The binder covers a broad surface on adenylate kinase from the Parcubacteria group. It takes in a partly hydrophobic patch formed by helices near the two ends of the target chain, a neighboring polar site with an arginine, and a region of short strands and loops rich in aromatic side chains.

The target sequence is: MKASKPRLLIFGPQGSGKGTQAQLISKSLHIPHISMGAILRKIQNDDSRLAKDITHYLDRGELVPDELTNKLIAVRLEKPDCKAGFILDGYPRNKNQAEFLSKTSQITILLVINLSDEEGVKRLSDRLMCDNGHSYHLHFAPPQKNGFCDVDGLPLFRRSDETAQAIKQRLSIYHQETEPLIDYYRRQPAVQIIDIDGNPPIPQVYQEIEKKLVIHDKAS

The starting design, a 67-residue minibinder, is: MKLTEKQLRSIIIDVLTGGADDEEVLDRLYRAVDKNPGAREQLLAFARKLSPEAEEFIEFVLDFKDQ

Predicted starting complex, target first:
């Protein structure tokens, strides 16, 4: 990205590997990976009124208000490390946030990691753990005895937020609120849309991303 | 101090699956390597026990740490 300052957004449903790809891109391009989730967690460790407000929203499963998330992103993007570009993860998540972002910084690339809901549910719901915190995965790291921990013999269970129902709820929100933003950005000639198939393993997905970023960088 | 099997397994599964939240998956891996001498070898050896594909994946993301 030598001819321009890459200002990337990355979209993808839960289970797509979006955050991992954003971190790999960040290291490859030497630009900061800016995650709304990470910003919020960092503030939660602070003993401030803002930390209390954020914790209140997150503990109740409520959305953090757009006015707050917009302010946090604006402050973060003004820092010196963003001058050479950045990759945004987890923001914008709706049209109001996307419109605010357009007034704050001109995005140059939107990466879309495509994955079927069925594959996302499969990837996330196959993670299991015992009460002592020993983790398993039915495909990548299965237990020797089905349903039981290799270490302590205790039953394995799914986290409450990784049930198929919980995952489908988050996927529904993605399709309803974030996915329509692809069309919002497609209508902007200054934004290059890069569609990526998220079904291959993460290293193969990254290699495809790298290939398409080099092609678009060369064209600009 | 060596990473425990519980820590190794947890880190590796999160990396292989991309994590539920995704944004800190590689950071946990990289911090483990930064804070614990020999952690790179522990992670690769444990990933190899799981599968050759897991070892290749973990090696792939670890190579980005020093890029």

All structures and binding changes here are computed rather than measured. Each variant is built on the current lead, meaning the best design so far.

The K6A/L26M variant should bind the target less tightly than the starting design. In binder helix 1, Lys6 hydrogen-bonds to the backbone of target Asn132 and rests against Gly133 and His134, whereas alanine only grazes that histidine. In binder helix 2, Met26 keeps the leucine's contacts with target Gln23 and Leu24 but loses Thr20. Either loss could be responsible, and neither mutation is kept.

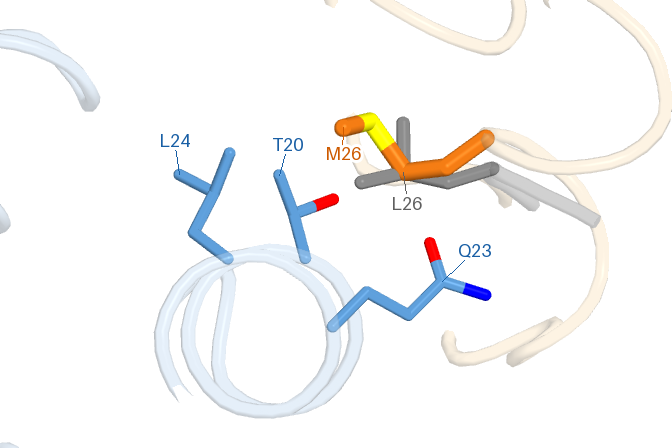
L26M beside target Thr20, Gln23 and Leu24, with the old side chain gray, the new one orange and target residues blue. Dashes in these pictures mark polar contacts in a single prediction; the text counts only contacts that most of the models share.

F64E, when placed in the current lead, is predicted to shift binding very unfavorably. Phe64, in binder helix 4, lies against target Leu24, Lys27 and Tyr206. The glutamate variant cannot be placed reliably on the target, so its contacts are unknown. The likely problem is putting a charge where an aromatic ring covers largely nonpolar surface.

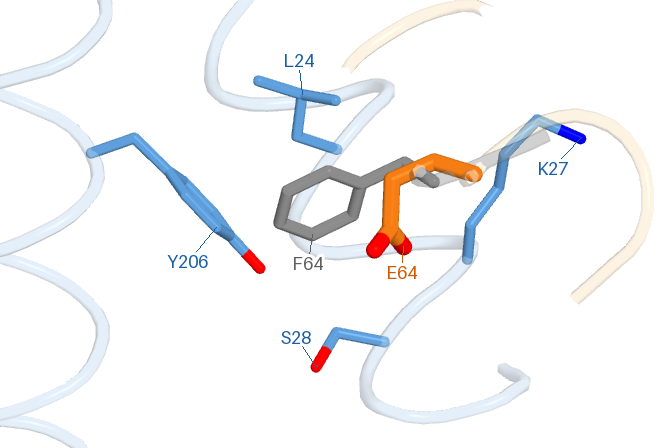
F64E with target Leu24, Lys27, Ser28 and Tyr206.

Relative to the current lead, L26Q makes the modelled interaction much weaker. The binder's Leu26 nestles among target Thr20, Gln23 and Leu24, and with glutamine there is no dependable binding arrangement to inspect. The two side chains are similar in size, which suggests that leucine's branched, nonpolar tip matters here.

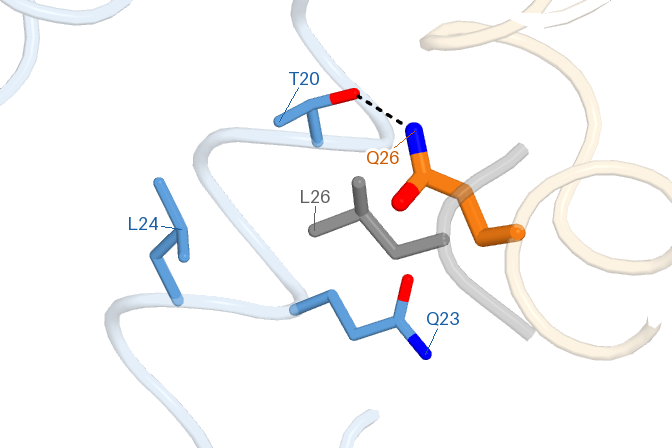
L26Q with target Thr20, Gln23 and Leu24.

The T17I/Q67H variant is expected to bind more tightly than the current lead. In binder helix 1, Ile17 gives up the threonine's hydrogen bond to target Arg127 but still lies against Arg127 and His137. At the binder's tail, His67 makes only glancing contacts, much as glutamine does, while nearby Lys65 gains a backbone hydrogen bond to target Lys27. Extra nonpolar surface at position 17 may outweigh the lost bond, but the two mutations cannot be credited separately. Both are carried forward.

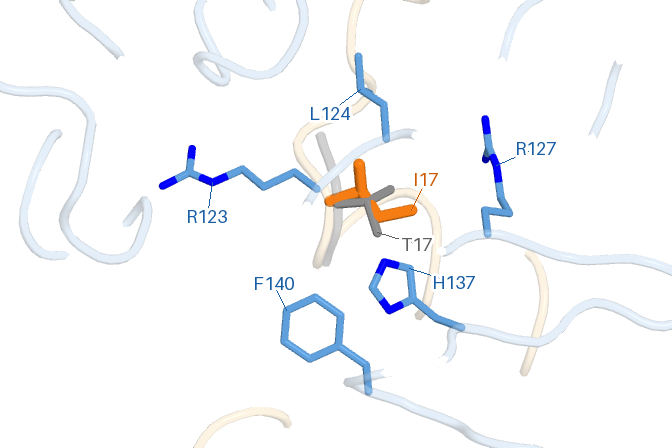
T17I with target Arg123, Leu124, Arg127, His137 and Phe140.

Placing F57S in the new lead shifts predicted binding favorably. Phe57, in binder helix 4, contacts target Ile202 and Pro203, while serine reaches only Ile202. Elsewhere, binder Phe60 gains contact with target Leu24, and binder Glu24 forms a salt bridge with target Arg41, although binder Glu23 ends up near the like charge of target Asp89. Removing a bulky ring may let the rest of the binder settle better. Ser57 joins the lead.

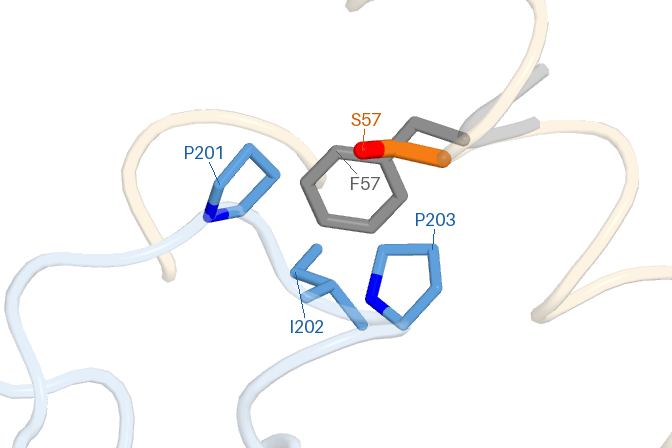
F57S with target Pro201, Ile202 and Pro203.

Compared with this lead, L16W weakens the computed interaction. Both leucine and tryptophan at this helix 1 position contact target Phe140, so the larger ring finds no new partner, and binder Phe60 loses its contact with target Leu24. Accommodating the extra bulk may disturb the fit farther along the interface.

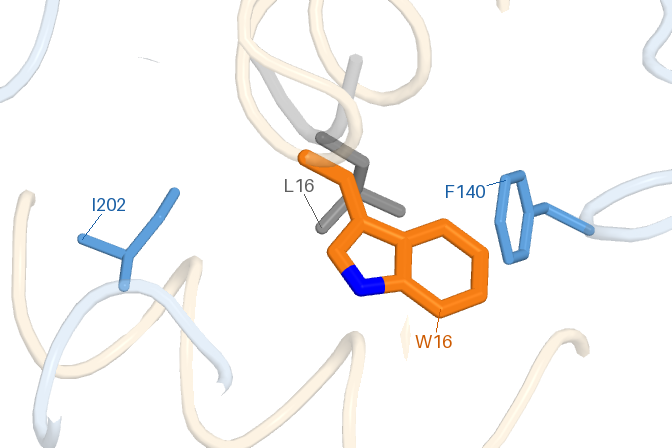
L16W with target Phe140 and Ile202.

The R9L/I17L variant is predicted to bind far less tightly than the current lead. In binder helix 1, Arg9 lies along target Ser135 and Tyr136 and hydrogen-bonds to the backbone of Ala141; leucine retains only the serine contact. Binder Leu17 meets target Arg123 instead of the Arg127, His137 and Phe140 that isoleucine touches, and binder Leu16 also loses Phe140. The helix seems to lose much of its hold on the aromatic region, though either mutation could be the main cause.

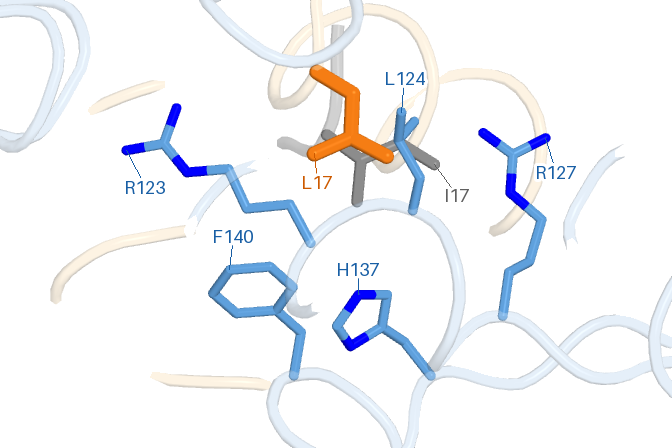
I17L with target Arg123, Arg127, His137 and Phe140.

E24D/L26D, introduced into the current lead, shifts modelled binding unfavorably. In the loop after binder helix 1, the shorter Asp24 loses the salt bridge to target Arg41. Binder Asp26 keeps contact with target Gln23 but gives up Thr20 and Leu24. Lost reach and lost nonpolar packing are both plausible costs. The contacts do not explain why this pair suffers less than L26Q does in the earlier lead.

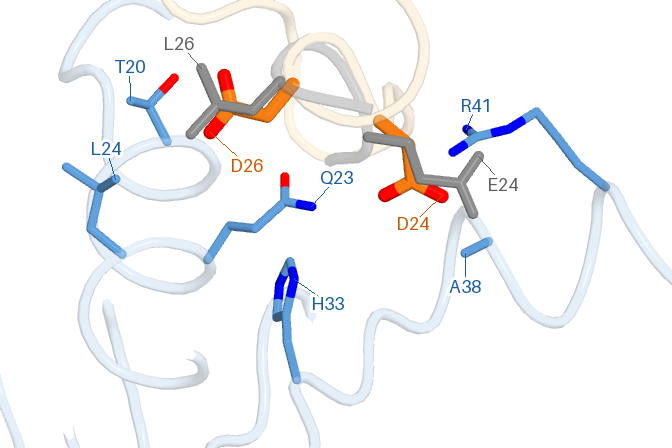
E24D and L26D with target Thr20, Gln23, Leu24, His33, Ala38 and Arg41.

Relative to the current lead, I13E/L50M makes the predicted interaction much weaker. Ile13, in binder helix 1, sits against target Ser135, Tyr136, His137 and Ala141, and glutamate trades all of that for a salt bridge to Arg127. Met50, in binder helix 3, only brushes target Ala141, where leucine packs, and binder Lys6 loses its bond to target Asn132. The new charge pair apparently cannot make up for the combined losses.

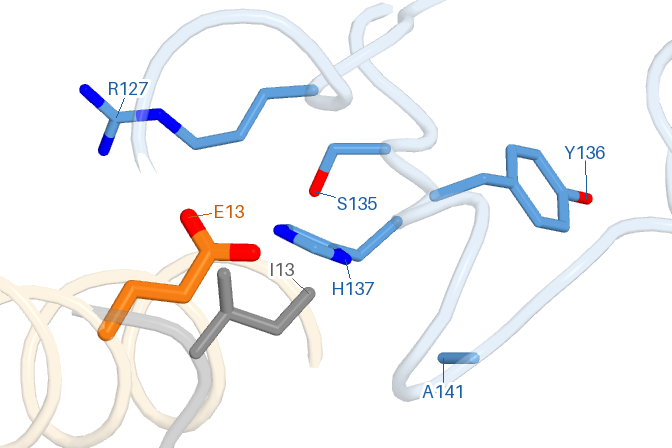
I13E with target Arg127, Ser135, Tyr136, His137 and Ala141.

The R9K/D14P variant is expected to bind less tightly than the current lead. Binder Lys9 keeps the positive charge and hydrogen-bonds to target Tyr136, but lacks arginine's packing and its bond to the Ala141 backbone. Binder Pro14 loses the aspartate's salt bridge to target Arg127. Proline also has no backbone amide hydrogen and may distort helix 1, although its effect is not isolated here.

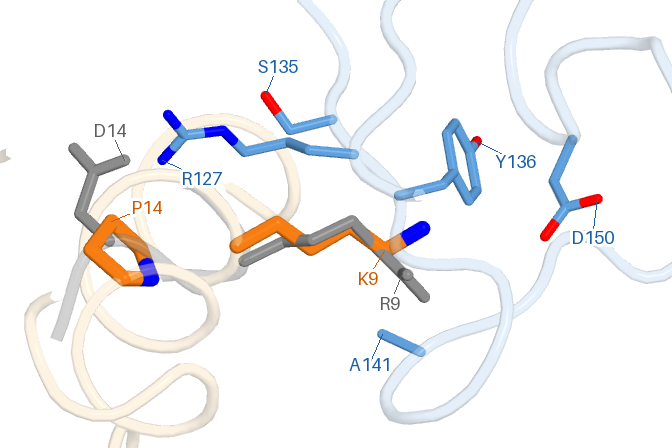
R9K and D14P with target Arg127, Ser135, Tyr136, Ala141 and Asp150.

R9E/G19F, when placed in the current lead, brings a large unfavorable shift in computed binding. Binder Glu9 has no consistent partner on the target. Phe19, in the binder's loop, gains packing against target Leu124 and Arg127, but binder Ile17 loses target His137, and binder Lys6 moves from target Asn132 to Ser135. Losing Arg9 is a reasonable suspect, as is replacing a flexible glycine with a large ring.

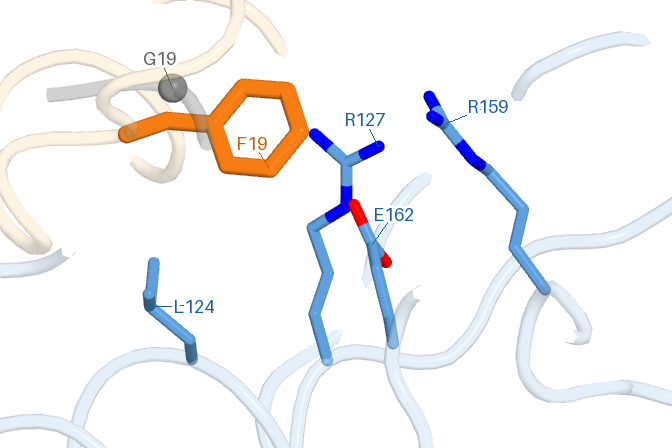
G19F with target Leu124, Arg127, Arg159 and Glu162.

Against the current lead, K6A/L26Y makes the modelled interaction weaker. Binder Ala6 touches target His134 but cannot supply the lysine's bond to Asn132. Binder Tyr26 gains a hydrogen bond to target Thr20 while losing contact with Leu24 and the backbone bond to Gln23. Tyrosine may fit this patch less well than leucine, but K6A could also account for the drop.

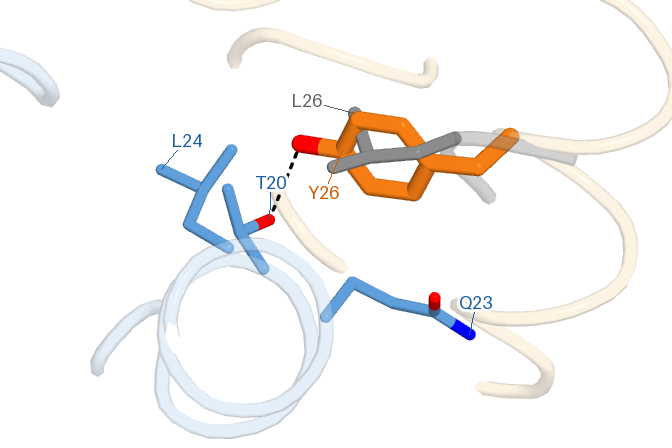
L26Y with target Thr20, Gln23 and Leu24.

The E56L variant is predicted to bind about as well as the current lead. Glu56, in binder helix 4, rests against target Pro203, which leucine scarcely reaches. That contact seems to contribute little, and a more hydrophobic side chain offers no evident benefit. The lead keeps Glu56.

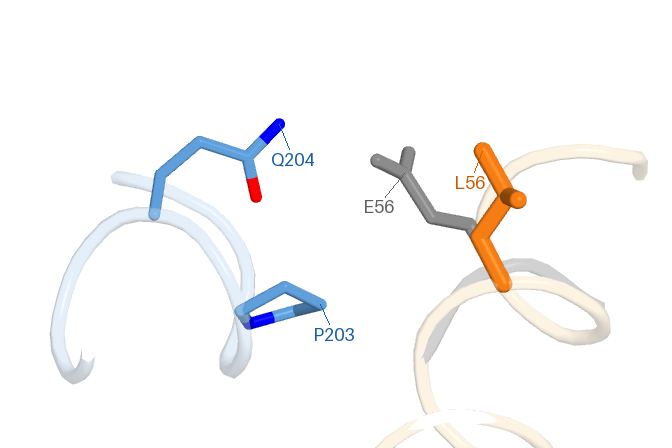
E56L with target Pro203 and Gln204.

E23D, added to the current lead, shifts predicted binding favorably. The binder's loop residue Glu23 hydrogen-bonds to target Ser35 and pairs with Arg41, but lies close to the negative charge of target Asp89. Aspartate, one methylene shorter, keeps both useful interactions without that close approach. It also bonds to the backbone of target Ala38 and, through its own backbone, to target Gln23. Less repulsion and better hydrogen bonding probably explain the gain, and Asp23 is carried forward.

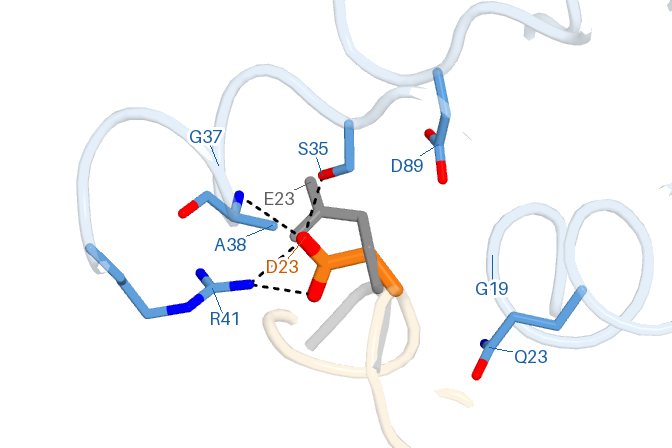
E23D with target Gln23, Ser35, Ala38, Arg41 and Asp89.

Relative to the updated lead, D23N makes the computed interaction weaker. Asparagine has nearly the same shape and still bonds to target Ser35, but loses the salt bridge to Arg41 and the bonds to Ala38 and Gln23. This close comparison suggests that the binder needs the negative charge here as well as the short side chain.

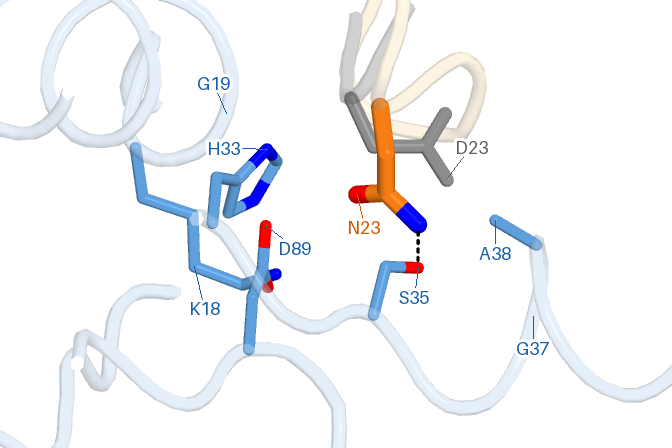
D23N with target His33, Ser35, Gly37, Ala38 and Asp89.

The A20K variant is expected to bind about as tightly as the current lead. Ala20, in the binder's loop, only skims target Gln14, whereas lysine lies against it and forms a salt bridge with target Asp161. The added contacts bring no clear advantage, perhaps because ordering and desolvating a lysine costs about what they return. Ala20 stays.

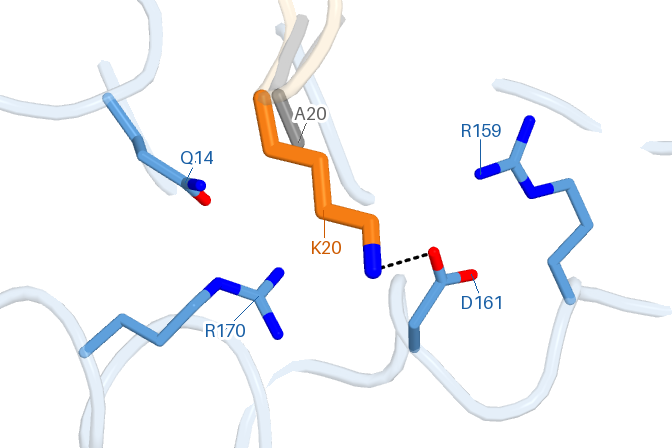
A20K with target Gln14, Arg159, Asp161 and Arg170.

G18Y/D23Y, when placed in the current lead, shifts modelled binding unfavorably. In the binder's loop, Gly18 has little contact, while Tyr18 reaches target Gly17, Arg123, Pro201 and Ile202 and adds hydrogen bonds. Binder Tyr23 spreads over target Ser35, Gly37, Ala38 and Arg41 but cannot form the aspartate's salt bridge, and binder Lys6 loses its bond to target Asn132. A penalty for removing the charge would agree with D23N, though Tyr18 may contribute too.

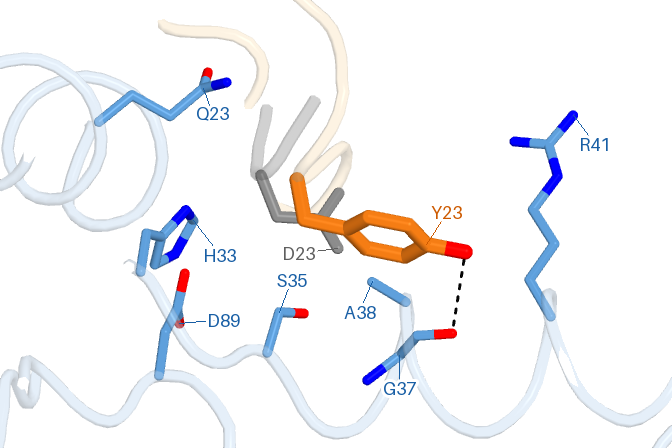
D23Y with target Ser35, Gly37, Ala38, Arg41 and Asp89.

The best design overall is T17I/E23D/F57S/Q67H, which is predicted to bind far better than the starting design.

Its sequence is: MKLTEKQLRSIIIDVLIGGADDDEVLDRLYRAVDKNPGAREQLLAFARKLSPEAEESIEFVLDFKDH

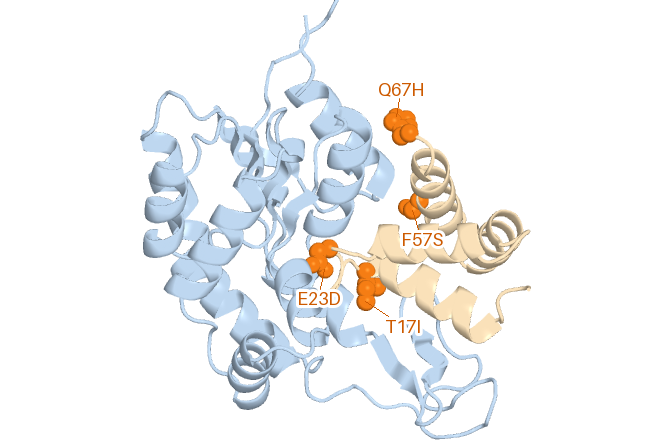
The final complex, with the target pale blue, the binder pale orange and the side chains that differ from the start shown as orange spheres.

For this target, the predictions favor a binder with nonpolar anchors and an acidic loop. Binder Leu26 and Phe64 cover the helical patch around target Leu24, and a single polar replacement at either is very costly. Nearby, at binder position 57, a small serine does better than phenylalanine. In the loop, position 23 does best as aspartate, which pairs with target Arg41 while staying clear of Asp89, and binder Glu24 has the length to reach the same arginine.

Along binder helix 1, the favored arrangement has Ile13, Leu16 and Ile17 against the target's aromatic region, Lys6 and Arg9 bonding to its backbone, and Asp14 pairing with target Arg127. Apart from Leu16, these preferences rest on paired mutations and are less certain, as is the one for Glu24. The predictions argue against polar groups at the nonpolar anchors, tryptophan at binder position 16, a neutral residue at position 23 and, more tentatively, proline within helix 1. They also give no reason to add a ring or a salt bridge at the expense of the contacts that already carry the interface.